Interviewer: How does a small protein grip a surface made largely of loops, where acidic side chains lie among hydrophobic ones? That is the problem posed by this DUF3828 domain-containing protein from Flavobacteriales.

The target is: MKTIILLLLGLTVLSCKTTDSKSEPSKKETIQTFEPNYQVAIQFINDYLAYSNDFKSEVGLIEWVNKRTDVTVGFKAELKRIIDEAEKNDPELGLGFDPVLDAQDNPSKFEIDNTDSEYLIVKGVKWADFKLTLKLKFEENNWLINGSGIINVPEIKRIKR

The starting minibinder is: MEYEFYRSWFAKRIRRKVLAMKKSGTLSEKSVEAIMKILKKYKKLGGSYPALSEEIRKALKEQ

Folding the sequences together gives this model.
Amino acid sequence: MKTIILLLLGLTVLSCKTTDSKSEPSKKETIQTFEPNYQVAIQFINDYLAYSNDFKSEVGLIEWVNKRTDVTVGFKAELKRIIDEAEKNDPELGLGFDPVLDAQDNPSKFEIDNTDSEYLIVKGVKWADFKLTLKLKFEENNWLINGSGIINVPEIKRIKR
Amino acid sequence: MEYEFYRSWFAKRIRRKVLAMKKSGTLSEKSVEAIMKILKKYKKLGGSYPALSEEIRKALKEQ
């Protein structure tokens, strides 16, 4: 006869289930405050080093960047503007340094040094004094590279060389 | 080594530009060869960018 009493208690359990505790996961999921995906930046910059160090490649910098799906339209546009302005000022030689690295030279690999909101500082694995600032942007549900070196990075955030 | 020759970002970019101009026909093979010799001469590019830059300018203008 204890089984019949358990069936009556089941009715009261349905009343307790009317609390909207499930709504908290939905409310949590609608909050768009989240940390940048810094791994996108590390992958991008190490892929760039592989490109830069491939001395047999005939792919130009603008073409290489334009084929990337992990950079913003704003990054592509600013890179082109910098290169075009340098070509206008010096038609024979153009830009004299790497605008992505803000340098004449580079390490073989980067690792994370420091993070601050949308900014990431990387350092050379075997060249820790070589540091570089990258900038991320959340766009269309993806974290993308929006800045590197002199590209879309405010001067105060750049590494002094 | 030939690898060291292309280490500098500037030298690498000039090499890529010159090879693209050869492919498109906007720079003669003679000028390409002259620029490649200049880049080999300055394969270690510490502090010498003005001299390298001037030699490359001359080679580009002479086509």
């Amino acid at each position: 006869m204890k089984t019949i009493i358990l069936l009556l208690l089941g009715l009261t359990v349905l009343s307790c289930k009317t609390t909207d505790s499930k709504s908290e996961p939905s409310k949590k999921e609608t909050i768009q405050t989240f940390e940048p995906n810094y791994q996108v930046a590390i992958q991008f910059i190490n892929d760039y080093l592989a490109y830069s160090n491939d001395f047999k490649s005939e792919v130009g910098l603008i073409e290489w960047v334009n084929k990337r799906t992990d950079v913003t339209v704003g990054f592509k546009a600013e890179l082109k503007r910098i290169i075009d302005e340098a070509e206008k000022n010096d038609p024979e030689l153009g830009l004299g340094f790497d605008p992505v690295l803000d340098a004449q030279d580079n390490p073989s690999k980067f690792e994370i040094d420091n993070t601050d909101s949308e900014y990431l500082i990387v350092k050379g694995v075997k060249w820790a004094d070589f540091k570089l600032t990258l900038k991320l942007k959340f766009e269309e549900n993806n974290w993308l590279i929006n800045g590197s070196g002199i590209i879309n990075v405010p001067e105060i955030k750049r590494i002094k060389r | 080594m030939e690898y060291e020759f292309y280490r500098s970002w500037f030298a690498k970019r000039i090499r890529r530009k010159v090879l693209a101009m050869k492919k498109s026909g906007t720079l003669s093979e003679k000028s390409v060869e002259a620029i490649m010799k200049i880049l080999k001469k300055y394969k270690k590019l510490g502090g010498s960018y003005p001299a390298l830059s001037e030699e490359i300018r001359k080679a580009l203008k002479e086509q």

Designer: It has to cover the greasy groups while giving polar ones partners to replace their water. Every structure here is computed, and every verdict on binding is a prediction from a modelled interface, not a measurement. The starting design, our first baseline, has no reliable predicted placement on the target.

Interviewer: What comes of serine in place of Ile56 and isoleucine in place of Arg57, in the binder's third helix?

Designer: That design is less likely to bind, by the model. Neither version docks convincingly, so contacts cannot explain why. The baseline stays.

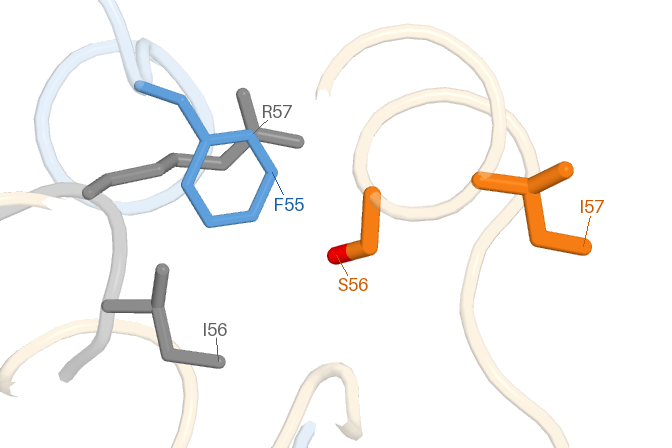
Serine in place of Ile56 and isoleucine in place of Arg57, with target Phe55; old side chains are gray, new ones orange and target residues blue. Only one of the repeated predictions is pictured each time, with dashes for its possible hydrogen bonds; some don't hold up in repeat predictions, and the text doesn't count them.

Interviewer: And tyrosine in place of Trp9 with glutamate in place of Leu19, in the first helix?

Designer: The pair is predicted to be highly advantageous and becomes the baseline. A definite pose appears, with Tyr9 against target Leu61, Phe97, Asp98 and Pro99. The smaller ring may fit this mostly hydrophobic patch better, while Glu19 sits near the like charge of target Glu58, but neither swap is isolated.

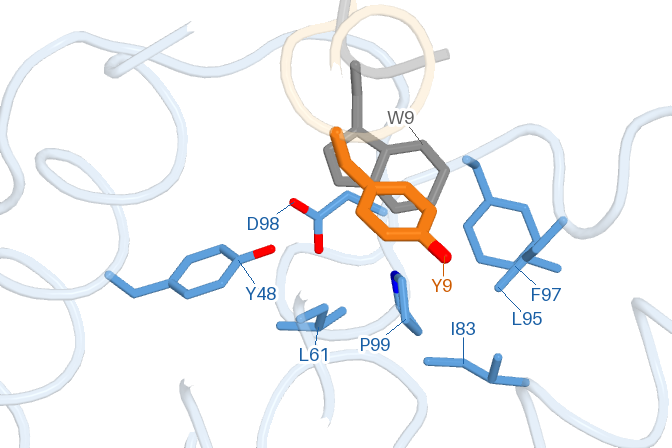
Tyrosine in place of Trp9, among target Leu61, Phe97, Asp98 and Pro99.

Interviewer: In that same helix, arginine in place of Lys12 and asparagine in place of Lys17?

Designer: Binding becomes far less likely, by the model, and the placement turns uncertain. In the baseline, Lys12 hydrogen-bonds to the target backbone at Tyr51, Ser52 and Asp54, and Lys17 does so at Pro91 and Glu92. Arginine may be too bulky, or asparagine too short.

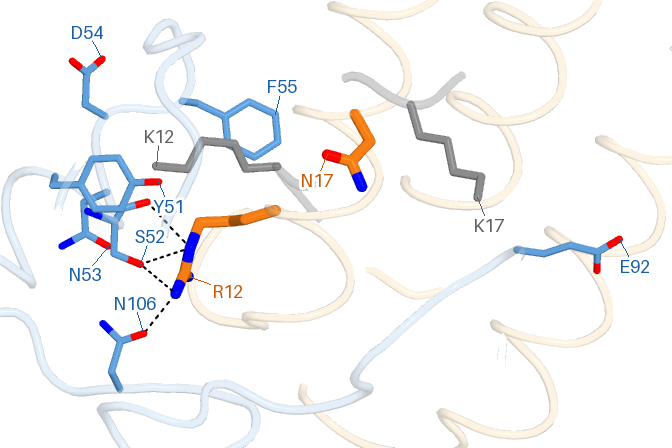
Arginine in place of Lys12 and asparagine in place of Lys17, with target Tyr51, Ser52, Asp54 and Glu92.

Interviewer: What about arginine in place of Met21, further along?

Designer: It is predicted to be very damaging. Met21 has no consistent partner, whereas arginine forms a salt bridge with target Glu92. But the binder shifts, and despite other new contacts, its Arg7 and Ser8 lose hydrogen bonds to target Gln104 and Asn53. The rearrangement seems to cost more than the bridge returns.

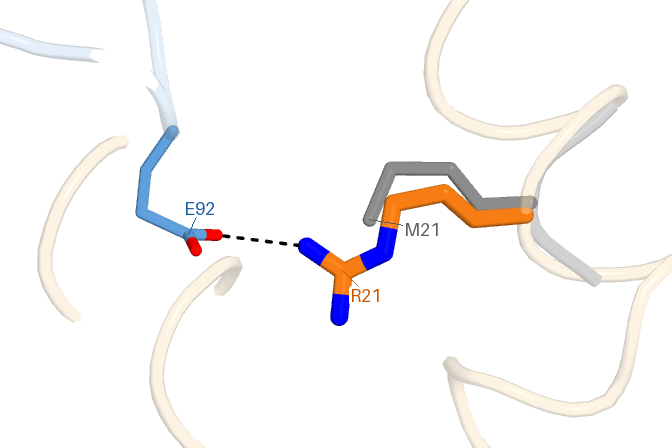
Arginine in place of Met21, with target Glu92.

Interviewer: Phenylalanine in place of Tyr6, on the binder's strand, with glutamine in place of Arg57?

Designer: This design is much less likely to bind, by the model, and lacks a dependable pose. Tyr6 only grazes the target, but Arg57 forms salt bridges with target Asp90 and Glu92. Losing that charge is the likelier cause.

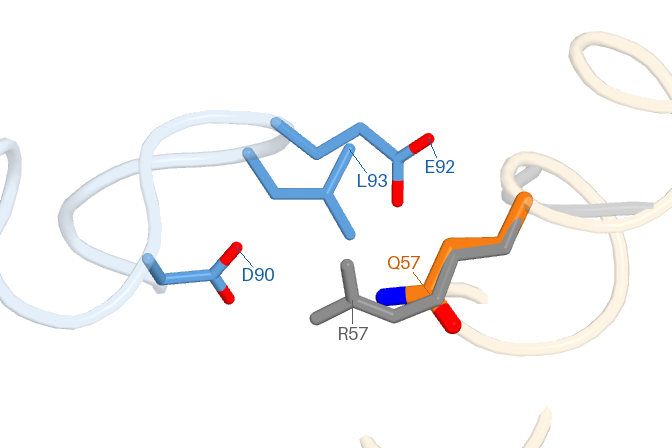
Glutamine in place of Arg57, with target Asp90, Glu92 and Leu93.

Interviewer: And lysine in place of Tyr6, alone?

Designer: That swap is predicted to be advantageous and joins the baseline. A glancing contact becomes a salt bridge with target Asp105, apparently outweighing the loss of one between binder Arg16 and target Glu58.

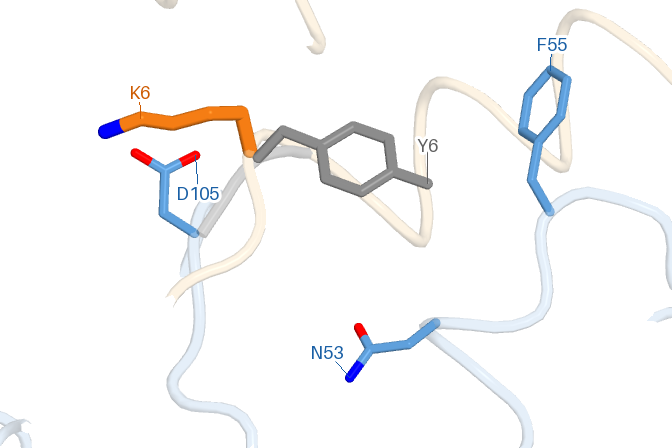
Lysine in place of Tyr6, with target Asn53, Phe55 and Asp105.

Interviewer: How about lysine in place of Ser8, in the first helix?

Designer: The prediction is severely damaging, with no clear docking. Ser8 hydrogen-bonds to target Asn53, and a long side chain may be awkward to accommodate there.

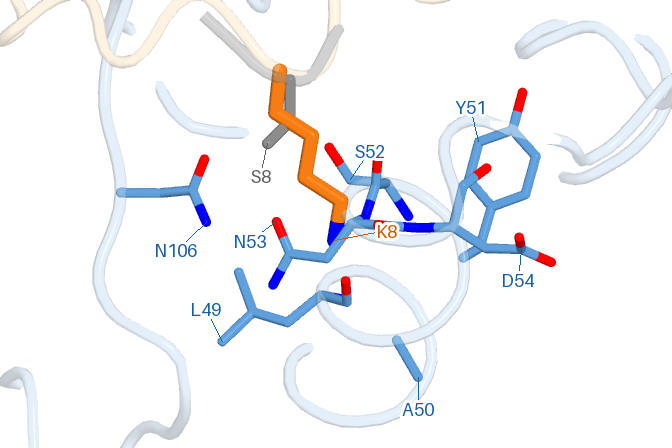
Lysine in place of Ser8, with target Ser52, Asn53 and Asn106.

Interviewer: Suppose lysine in place of Ser8 comes with isoleucine in place of Arg16, in the same helix.

Designer: That is less likely to bind than the baseline, by the model. Here Lys8 does hydrogen-bond to target Asn53, so lysine can fit. Ile16 touches target Glu58 without arginine's hydrogen bond to its backbone, and binder Arg7 loses a bond to target Asp105. Fitting the pair may strain neighbouring contacts.

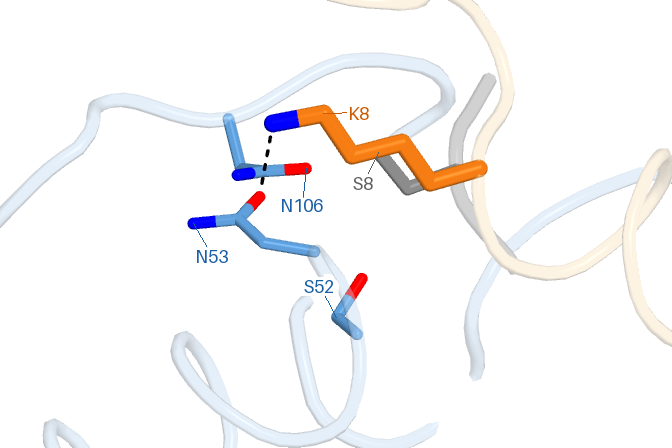
Lysine in place of Ser8, beside target Ser52, Asn53 and Asn106.

Interviewer: And isoleucine in place of Arg16 with arginine in place of Met21?

Designer: Together they are predicted to be strongly damaging. Ile16 merely brushes the target, and Arg21 finds no lasting partner. Salt bridges appear elsewhere, but binder Arg7 loses hydrogen bonds to target Gln104 and Asp105. Both designs carrying Arg21 disturb Arg7, which may be their shared weakness.

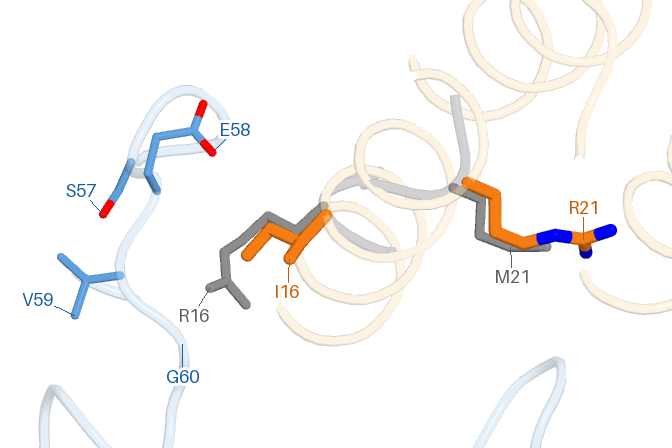
Isoleucine in place of Arg16 and arginine in place of Met21, with target Ser57 through Gly60.

Interviewer: What does asparagine in place of Leu60 do, in the third helix?

Designer: It makes binding far less likely, by the model, leaving no trustworthy pose. Leu60 only skims target Glu92 and Leu93, so contacts hardly explain this. Asparagine might destabilize the helix.

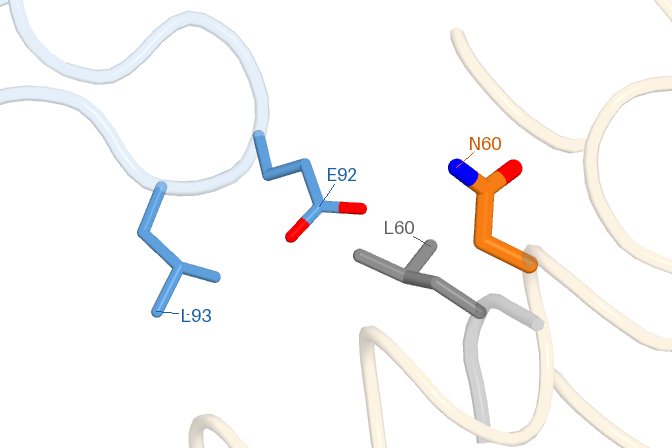
Asparagine in place of Leu60, with target Glu92 and Leu93.

Interviewer: Arginine in place of both Glu4, on the strand, and Glu19?

Designer: The reversals are predicted to be very damaging, and the docking becomes unclear. Glu4 has no regular partner in this baseline, and Glu19 lies near target Glu58, where a positive charge would seem helpful. The contacts leave this unexplained.

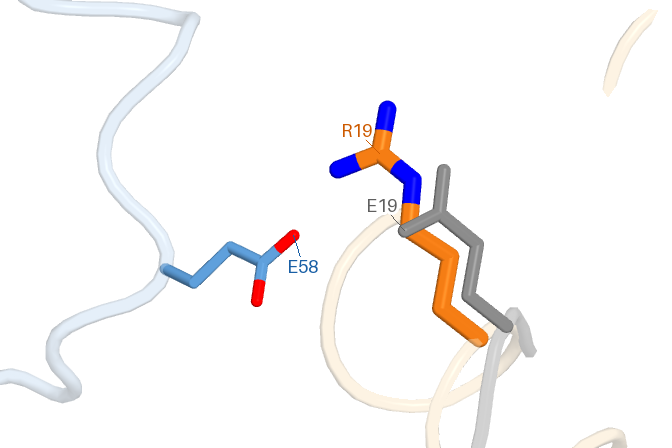
Arginine in place of Glu19, with target Glu58.

Interviewer: Leucine in place of the strand's Phe5, with phenylalanine in place of Tyr9?

Designer: By the model, that design is less likely to bind. Leu5 still rests on target Asn53 and Ser108, and Phe9 keeps tyrosine's neighbours while adding target Leu95. Binder Lys17 loses its bond to the backbone of target Glu92. The ring at position 5 or the hydroxyl at 9 could matter.

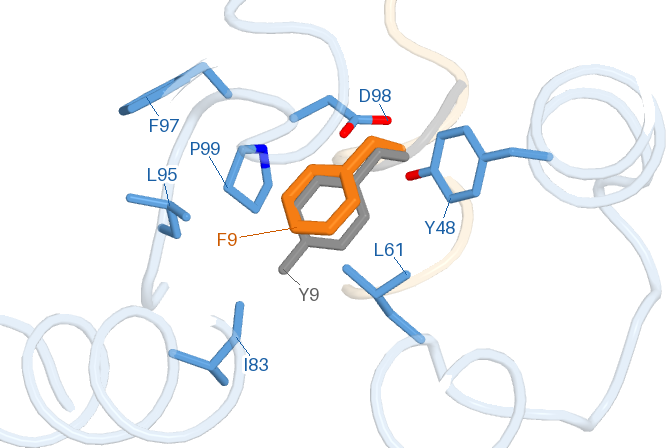
Phenylalanine in place of Tyr9, among target Leu61, Leu95, Phe97 and Pro99.

Interviewer: What of alanine in place of Arg16 and lysine in place of Arg57?

Designer: They are predicted to be heavily damaging, with no settled placement. Alanine cannot make arginine's hydrogen bond to target Glu58. Lysine keeps its charge but may not span target Asp90 and Glu92. Either could be responsible.

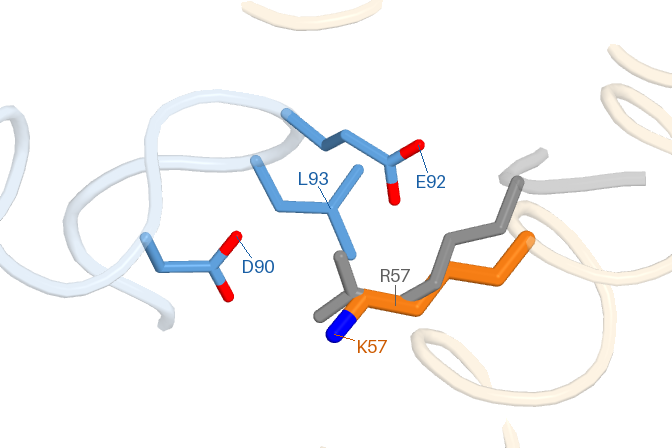
Lysine in place of Arg57, with target Asp90, Glu92 and Leu93.

Interviewer: Leucine in place of Phe10, in the first helix, with glutamate in place of Arg57?

Designer: Binding is much less likely, by the model, and no pose is convincing. Phe10 lies against target Gly96, which a flat ring may cover best, and glutamate would probably repel the acids that Arg57 pairs with.

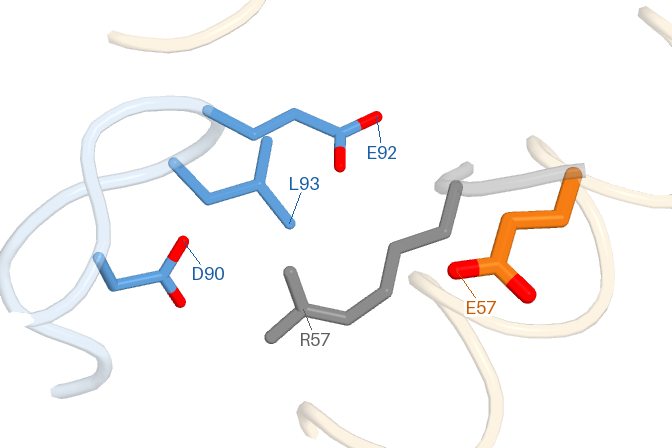
Glutamate in place of Arg57, with target Asp90, Glu92 and Leu93.

Interviewer: And isoleucine in place of Arg16 with glutamate in place of Lys40, which sits in the second helix?

Designer: This design is more likely to bind, by the model, and becomes the baseline. Ile16 leans on target Glu58 without arginine's hydrogen bond, while position 40 has no stable contact either way. Binder Lys43 now meets target Phe55, and binder Lys12 loses its bond to target Ser52. Those changes don't clearly explain the gain, and Ile16 also appears in losing designs, so neither swap earns sole credit.

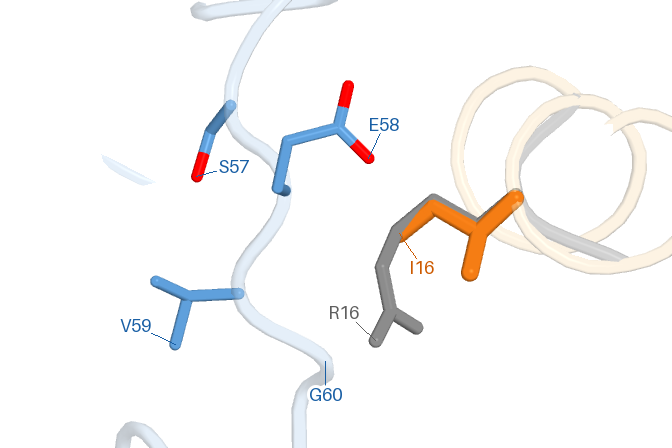
Isoleucine in place of Arg16, with target Ser57 through Gly60.

Interviewer: How does lysine in place of Tyr9 fare?

Designer: It is predicted to be severely damaging, and the binder has no assured position. Lysine removes the ring from target Leu61, Phe97 and Pro99, and burying a charge there is probably costly.

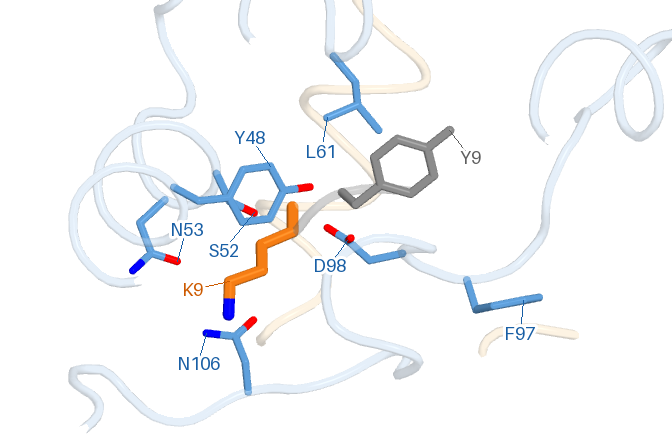
Lysine in place of Tyr9, with target Tyr48, Leu61, Phe97 and Asp98.

Interviewer: Proline in place of Glu4, with asparagine in place of Lys12?

Designer: That design is far less likely to bind, by the model. Proline gives up the contact Glu4 now makes with target Trp127, and binder Tyr3 and Phe5 lose backbone pairing with target Ser108 and Asn106. Asn12 bonds to the target backbone at Ser52 instead of Tyr51 and Asp54. Proline plausibly distorts the strand, though both swaps may contribute.

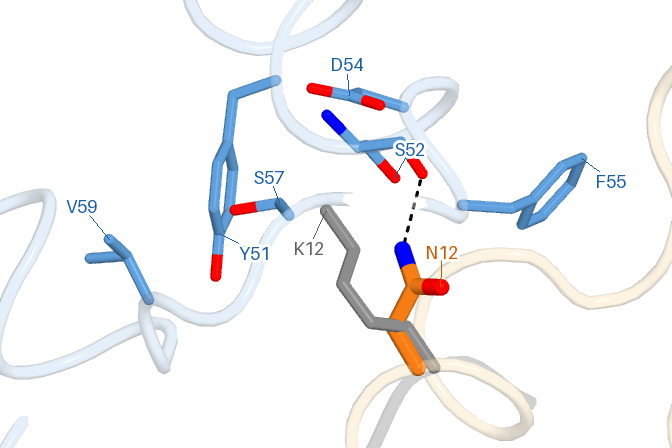
Asparagine in place of Lys12, with target Tyr51, Ser52, Asp54 and Phe55.

Interviewer: Which design is best overall?

Designer: The one carrying Lys6, Tyr9, Ile16, Glu19 and Glu40. By the model, it is far more likely to bind than the start, and its interface is predicted with confidence.

Its sequence is: MEYEFKRSYFAKRIRIKVEAMKKSGTLSEKSVEAIMKILEKYKKLGGSYPALSEEIRKALKEQ

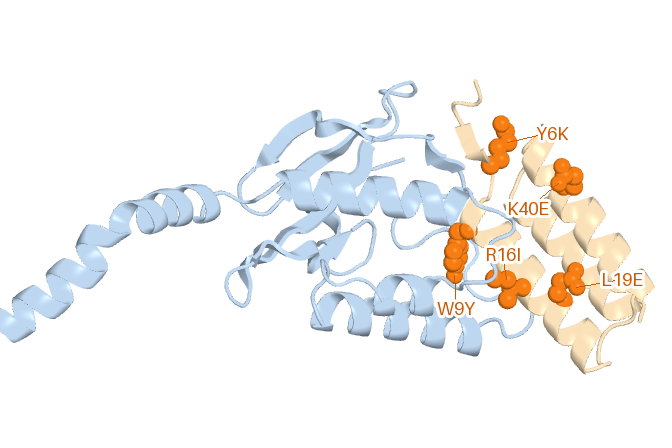
The whole final complex, with the target pale blue, the binder pale orange and side chains that differ from the start as orange spheres.

Interviewer: So what does this target want from a binder?

Designer: The predictions favor an aromatic ring at binder position 9, preferably tyrosine, against target Leu61, Phe97 and Pro99. They favor an extended segment whose Tyr3, Phe5 and Arg7 pair backbone to backbone with target Ser108, Asn106 and Gln104, plus lysine at 6 beside target Asp105 and a small serine at 8 for target Asn53.

Long basic side chains supply much of the remaining modelled interface. Binder Lys12 and Lys17 reach the target's backbone, Arg13 pairs with target Glu87, Arg15 with target Glu58, and Arg57 with target Asp90 and Glu92. Binder Phe10, Ile14, Ile56 and Leu60 add nonpolar cover along the target loop from Glu92 to Gly96.

The predictions disfavor lysine at 8 or 9, arginine at 21 and asparagine at 60. Less directly, paired swaps argue against proline in the strand and against replacing Lys12 or Arg57. Even on this acidic surface, an extra salt bridge appears worthwhile only when the surrounding hydrogen bonds survive.